A nanobody against a bacterial GNAT family N-acetyltransferase

Target sequence: MKQYRIDELRPKDHEEIKAYFEERFGSSQMEGVYWIPLDPDLLDEVQAAHAECQPFYFAVVLQPTTISFEFLIRTRNRVRCDCIRYANDAQRDSIIHFADSIFETLKILT

Starting nanobody: QVQLVESGGGLVQVGGSLRLSCVVSGSPSYIWKMGWYRQAPGKRREMVADIRFDGSTNYAGSVKGRFTISRDNAKKTSYLQMNNVKPEDTGVYYCRLFSVKDYWGQGTQVTVSS

Co-folded model of the target and the binder:
Amino acid sequence: MKQYRIDELRPKDHEEIKAYFEERFGSSQMEGVYWIPLDPDLLDEVQAAHAECQPFYFAVVLQPTTISFEFLIRTRNRVRCDCIRYANDAQRDSIIHFADSIFETLKILT
Amino acid sequence: QVQLVESGGGLVQVGGSLRLSCVVSGSPSYIWKMGWYRQAPGKRREMVADIRFDGSTNYAGSVKGRFTISRDNAKKTSYLQMNNVKPEDTGVYYCRLFSVKDYWGQGTQVTVSS
Repeated sequence: MKQYRIDELRPKDHEEIKAYFEERFGSSQMEGVYWIPLDPDLLDEVQAAHAECQPFYFAVVLQPTTISFEFLIRTRNRVRCDCIRYANDAQRDSIIHFADSIFETLKILT
Repeated sequence: QVQLVESGGGLVQVGGSLRLSCVVSGSPSYIWKMGWYRQAPGKRREMVADIRFDGSTNYAGSVKGRFTISRDNAKKTSYLQMNNVKPEDTGVYYCRLFSVKDYWGQGTQVTVSS
């Protein structure tokens, strides 16, 4: 599984999500893309050993009617590295929990 | 339960300095950003400064160059160093934690006297 995706966002939902993400993570450098820091306690063995690559992130892609939580774990310090990989089970569950908690907080029907 | 506890408020003379602290207790899922807000009597609560997980900062124009926000991630603490204070800095200062939900402290009074 490469992403956790929610379709059919209402315009109100999109506006609320955008404001929420911008307030916490800043305006997106690429339209609709937000970089979310991964909890350091969830780093896998390779990621934890790569201090120069830390912190690690996952992307949230917000579009007018969809939102996708990407499971590819990345660093902003390297273009290529073996620490860039898809989330393991614990990391993926954490990303889904993150998404669902935001939807609950913003009262977004999914 | 997540709680925010401010300290360091009090009386300070114009041109003086004061350091506010905010300690996060409990186990919040995320501490993405911490901020300081203030409210003067009869006015709305306004942002003073905030600091993100990566250390990047943002300041209200009225305090830029005089106030410095910092954070200690290991201690789950945010600091607001207030230098060269002015009468218009008087108010209740609130700590804010930007997690999945917003958490607020109880506020600490800062009074700038001439």

Residues are numbered sequentially along each chain, not by an antibody scheme. All structures and binding changes were predicted by computation, not observed.

The site joined a charged helical stretch of the target, Y20 to F25, to a nonpolar patch around its P37 and F98. The binder's W32, in CDR1, spanned both, while R52 and F53 of CDR2 lay against target F25 and P37, respectively. CDR3 made backbone hydrogen bonds to target Y20 and R24. Both chains had an F98; residues below are the binder's unless assigned to the target.

Trial 1. F53→I, R96→V and K101→R were tried, and predicted binding dropped sharply. No reliable complex emerged. F53 had rested on target P37 and R96 had paired with target E23, so losing either contact may have mattered.

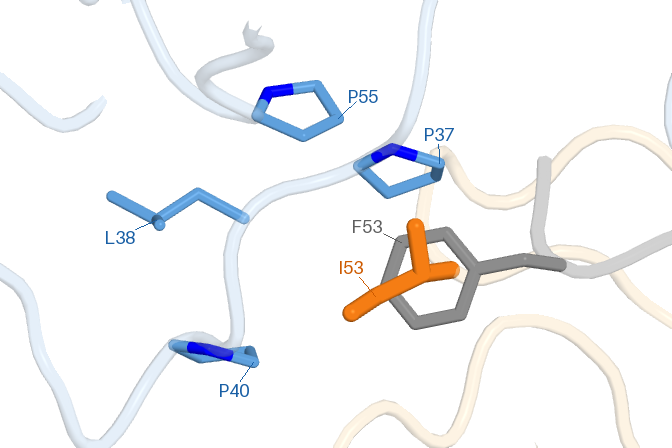
F53→I near target P37, L38, P40 and P55, with the old side chain gray, the new one orange and target residues blue. Here and below, any dashes link polar atoms that lie close in one sampled model; only those that persist from model to model count as bonds in the text.

Trial 2. According to the prediction, R96→V with S99→P bound far worse than the parent sequence. The variant could not be placed with confidence. S99 had made a backbone hydrogen bond to target R24, which proline, rigid and lacking an amide hydrogen, could have disturbed; valine also removed the charge facing target E23.

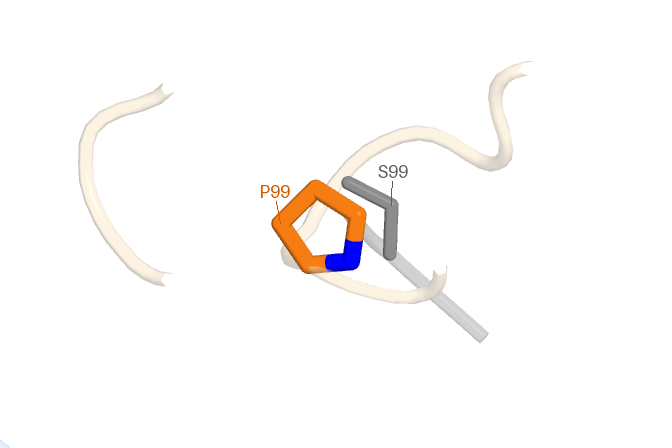
S99→P, with no target residue near enough to draw.

Trial 3. F98→L with V100→G amounted to a large loss in predicted affinity. The binding geometry was uncertain. F98 had covered target E23 and R24, and V100 had met target S101, so the smaller replacements plausibly left both surfaces underfilled.

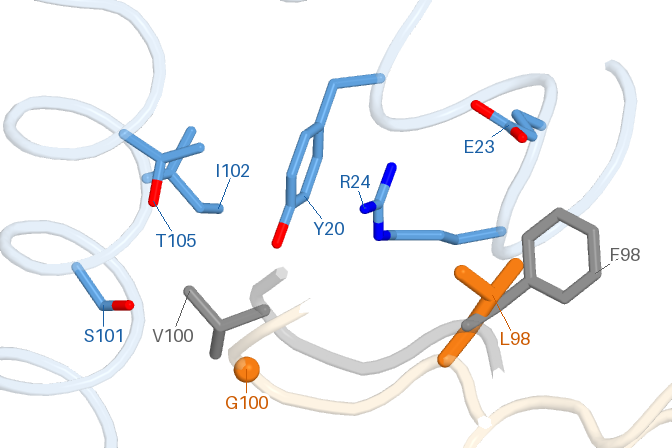
V100→G and F98→L near target Y20, E23, R24 and S101.

Trial 4. The modeled complex suggested that Y30→S with D102→E tightened binding. Position 30 gave up its packing with target F98. The longer E102 kept the salt bridge to target R24, lay against that residue and no longer sat close to the like-charged target E23. K33 replaced R96 as that acid's partner, although D50 drew near it. Better charge pairing may explain the gain, and both swaps entered the parent sequence.

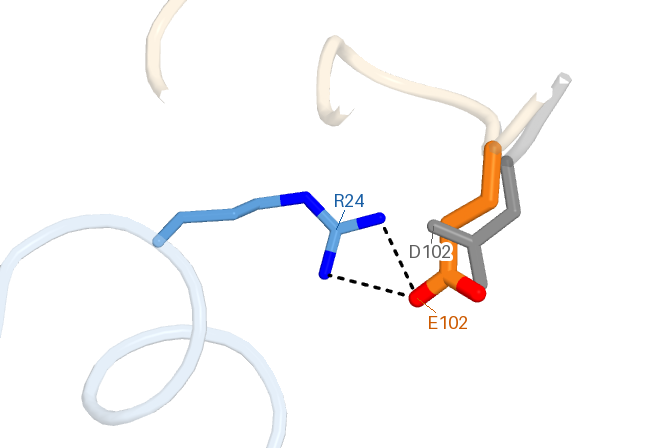
D102→E beside target R24.

Trial 5. W32→Y and E102→D were tried, and computed binding rose. Tyrosine kept the tryptophan's contacts with target R24, F25, P37 and F98 and added target I36, while V100 reached target F98. D102 retained the salt bridge to target R24. The smaller ring may have seated better, though it was not tested alone. Both swaps were carried forward.

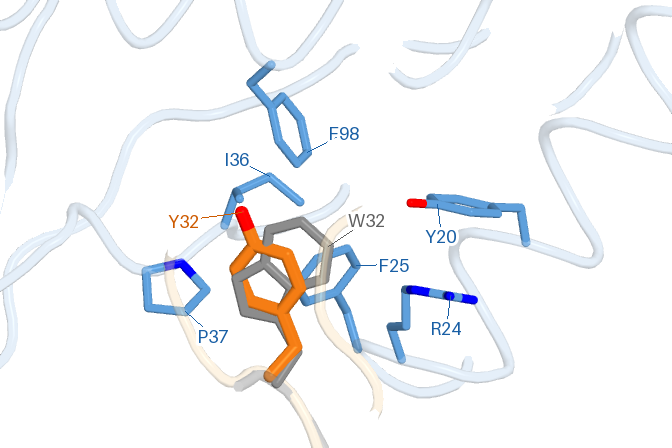
W32→Y among target R24, F25, I36, P37 and F98.

Trial 6. The S30→R, S99→G and K101→P variant was predicted to bind far worse than the parent sequence. It found no convincing position. S30 and K101 had only grazed the target, but flexible glycine and rigid proline together may have reshaped the CDR3 backbone that bonded to target Y20 and R24.

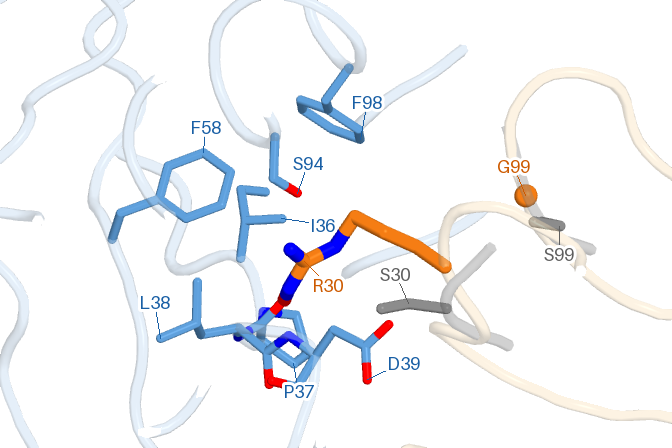
S30→R and S99→G, with target P37, L38, D39 and F98.

Trial 7. R52→K with V100→S brought a large loss in expected affinity. No dependable structure resulted. R52 had hydrogen-bonded to the backbone of target E22, E23 and R24, a spread that lysine's single amine would struggle to match. Serine also lacked the nonpolar bulk that V100 had set against target F98 and S101.

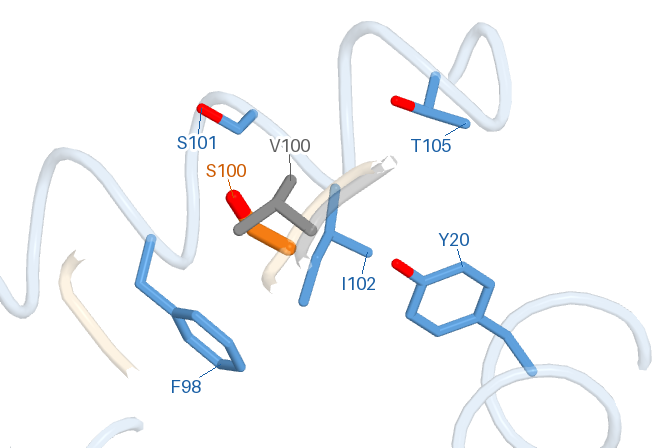
V100→S near target Y20, F98 and S101.

Trial 8. Modeling suggested that Y32→I with R52→N greatly loosened binding. The complex was left undefined. Isoleucine probably could not cover the tyrosine's broad patch around target F25 and P37, and asparagine was likely too short for the arginine's bonds to the target backbone.

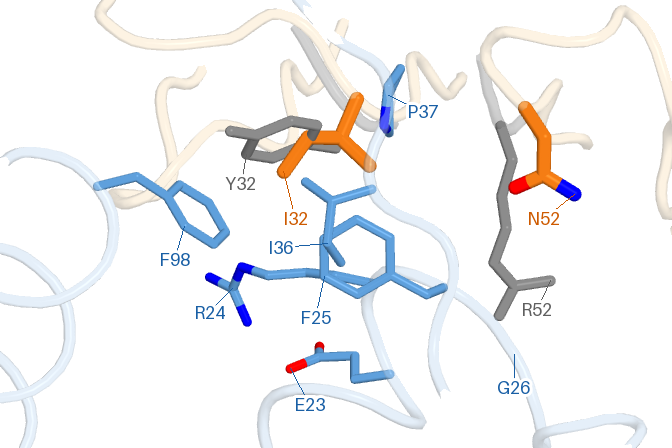
Y32→I and R52→N near target E23, R24, F25 and P37.

Trial 9. F98→Y and K101→Y were tried, and predicted binding held about steady. Y98 lay on target E23 and R24 as phenylalanine had, suggesting room for a hydroxyl. Y101 skimmed more of the target than lysine had, without firm contact. Neither swap was kept.

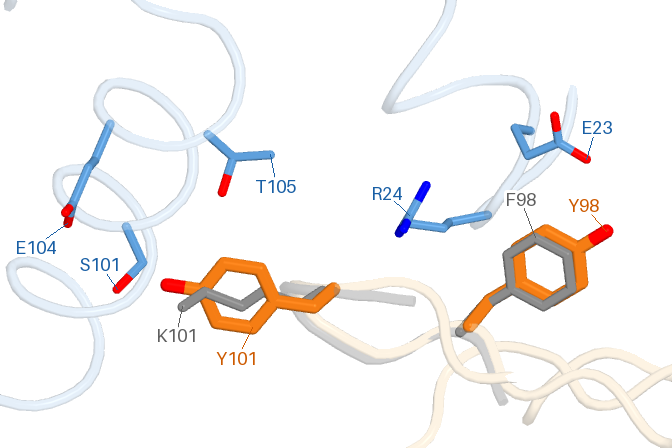
K101→Y and F98→Y near target E23, R24, E104 and T105.

Trial 10. According to the prediction, the R52→I, F98→N and V100→F variant bound far worse than the parent sequence. Its placement was unreliable. Isoleucine's side chain could not donate hydrogen bonds, asparagine offered no ring to target E23 and R24, and phenylalanine may have crowded target S101.

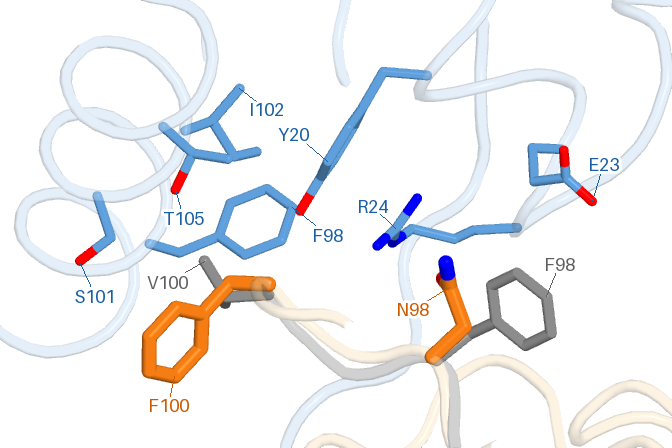
V100→F and F98→N laid onto the parent's pose, near target Y20, E23, R24 and S101.

Trial 11. K33→R, R52→L and D102→V gave a loss in computed affinity. R33 still bonded to the backbone of target E23 but lost the lysine's salt bridge and packing. L52 merely brushed target R24 and F25, and V102 could not pair with target R24. The thinner polar network probably accounted for the decline.

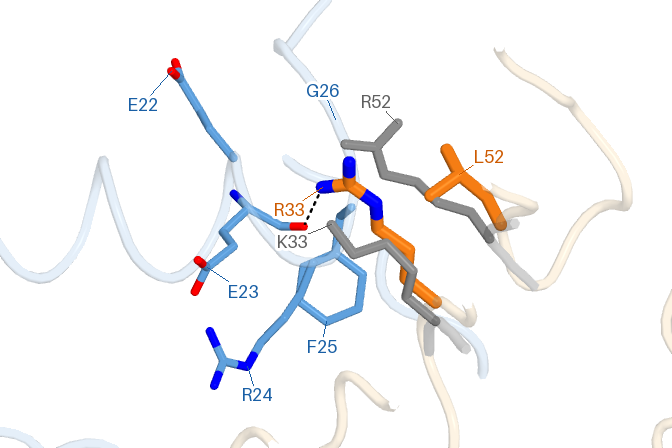
R52→L and K33→R beside target E22 to G26.

Trial 12. The modeled complex suggested that Y32→W with V100→L loosened binding greatly. The larger residues lost contact with target I36 and target F98, respectively. R96 displaced K33 as the salt-bridge partner of target E23, and D102 again approached that like charge. Extra bulk may have pushed the interface back toward its starting arrangement.

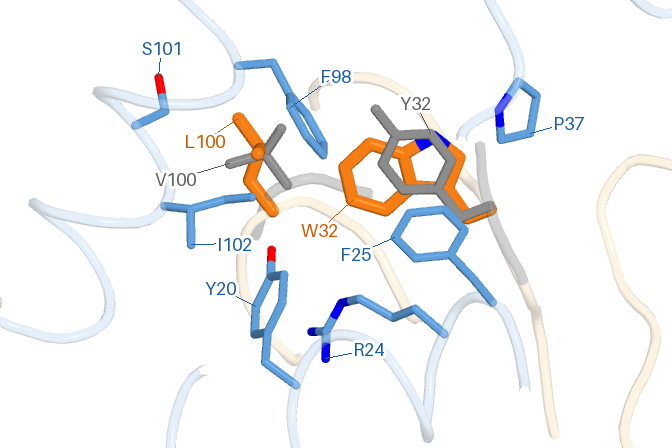
Y32→W and V100→L among target Y20, F25, P37 and F98.

Trial 13. S30→Y, F98→S and D102→E were tried, and modeled binding fell steeply. No trustworthy pose remained. Y30 and E102 had each been accommodated earlier, so suspicion fell on removing the ring that covered target E23 and R24, although that swap was not isolated.

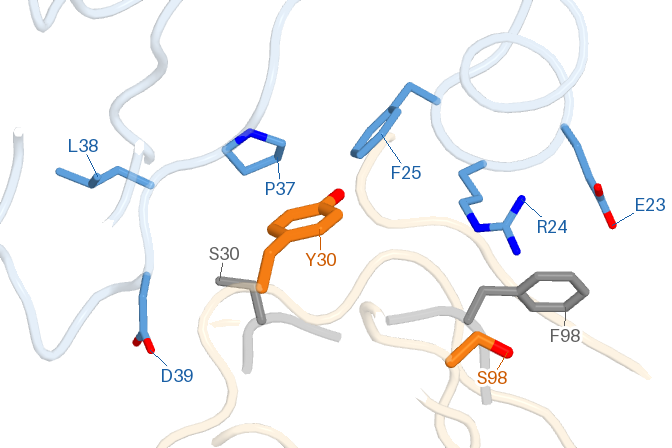
S30→Y and F98→S near target E23, R24, P37 and D39.

Trial 14. The F53→Y and F98→T variant was predicted to bind far worse than the parent sequence. Y53 preserved the packing against target P37 and P55. T98 reached target R24 but not target E23, which also lost its packing with K33. Uncovering that glutamate seemed the likelier cause, despite its renewed salt bridge to R96.

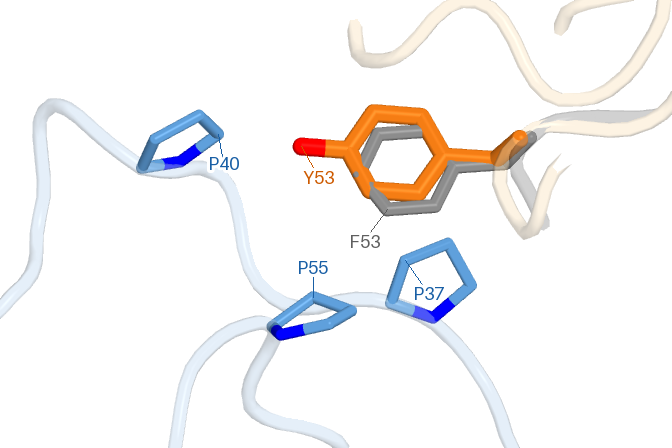
F53→Y beside target P37, P40 and P55.

Trial 15. Y32→S, F53→L and D54→P meant a large loss in predicted affinity. S32 bonded to the backbone of target R24 but surrendered packing with target R24, I36 and F98. L53 still met target P37 and P55, and P54 scarcely reached target Y57. New salt bridges from K76 to target D39 and D41 apparently could not compensate.

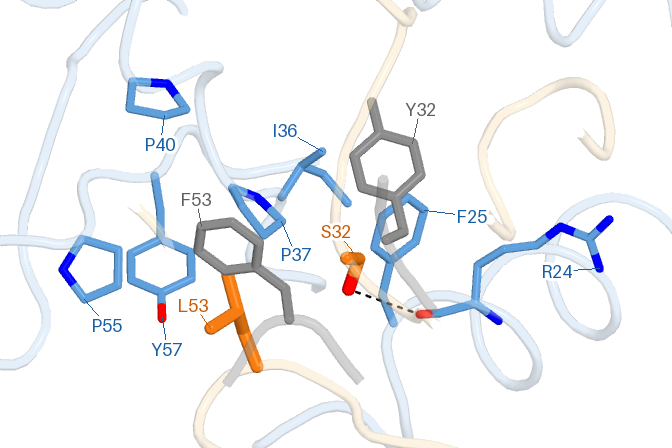
Y32→S and F53→L near target R24, F25, P37 and P55.

Trial 16. The modeled complex suggested that S99→Q with V100→N left binding essentially unchanged. Both positions kept their backbone hydrogen bonds, with Q99 adding target Y20 and N100 adding target T105. These may have offset the loss of the valine's packing. The parent sequence stood.

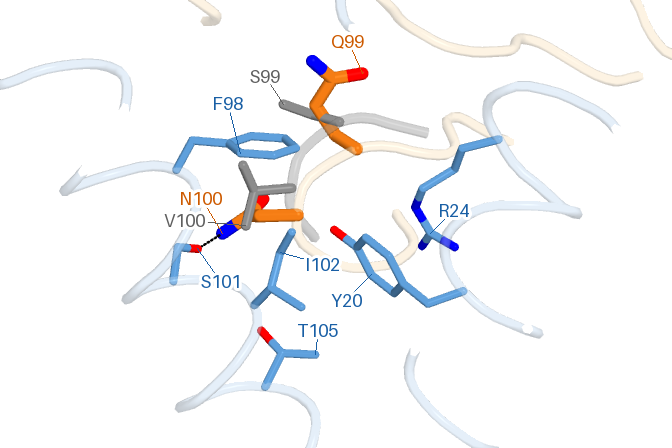
V100→N and S99→Q near target Y20, R24 and T105.

Trial 17. S30→L, T57→I and K101→G were tried, and predicted binding rose. Leucine settled against target P37 and D39, which serine had only grazed. G101 made a backbone hydrogen bond to target R24, perhaps through glycine's freer geometry, while I57 made no lasting contact. D102 lost its salt bridge, and V100 its contact with target F98. All three swaps were kept, their separate contributions unresolved.

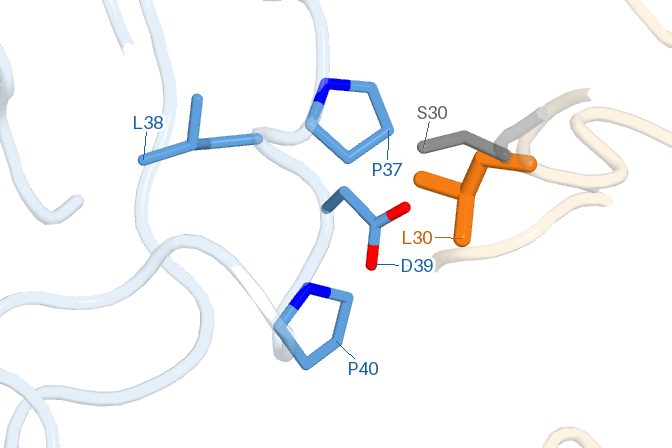
S30→L beside target P37 to P40.

Trial 18. According to the prediction, F53→D with F98→L bound worse than the parent sequence. D53 lost target P55 and placed a charge against the nonpolar target P37. L98 still met target E23 and R24, but K33 lost its salt bridge and R52 its bonds to target E22 and E23, suggesting a wider shift.

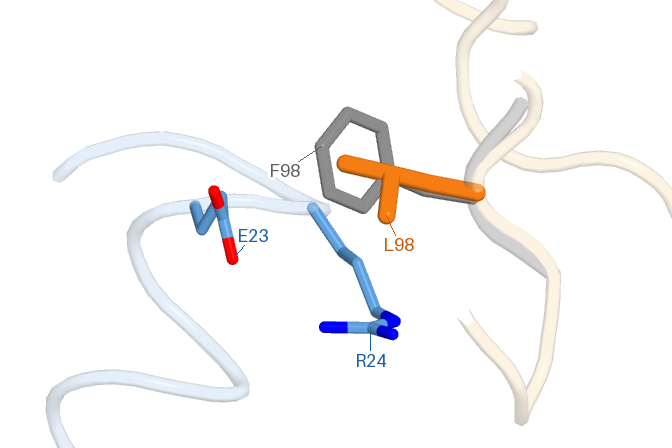
F98→L beside target E23 and R24.

The best design came from trial 17. It differed from the start by Y30→L, W32→Y, T57→I and K101→G, and was predicted to bind far better, with a confidently modeled interface.

Final sequence: QVQLVESGGGLVQVGGSLRLSCVVSGSPSLIYKMGWYRQAPGKRREMVADIRFDGSINYAGSVKGRFTISRDNAKKTSYLQMNNVKPEDTGVYYCRLFSVGDYWGQGTQVTVSS

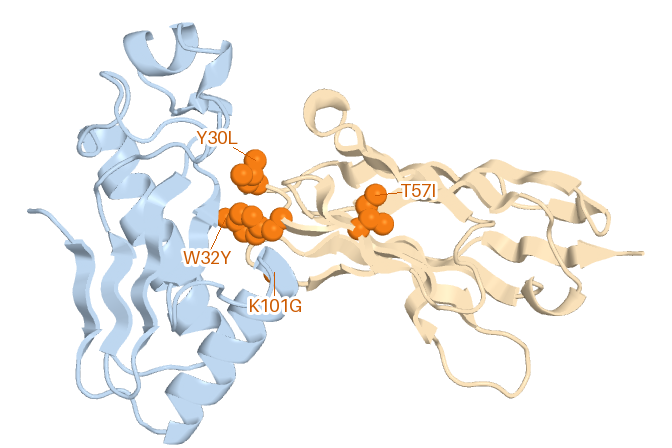
The final complex, with the target pale blue, the binder pale orange and side chains that differ from the start as orange spheres.

The predictions favored nonpolar cover around target P37: tyrosine at binder position 32, also spanning target R24, F25 and F98, flanked by leucine at 30 and phenylalanine at 53. On the charged helix, they favored lysine at 33 to pair with target E23, arginine at 52 to bond to the target backbone, and phenylalanine or tyrosine at 98 to cover target E23 and R24. Positions 99 to 101 worked largely through their backbone, with serine, valine and glycine in the best design, though glutamine at 99 with asparagine at 100 was tolerated.

Because swaps always came in groups, the cautions remained inferences. The predictions disfavored removing the ring at 32 or 98, replacing R52, enlarging V100 to leucine or phenylalanine, and placing valine at 96 or proline at 99 or 101.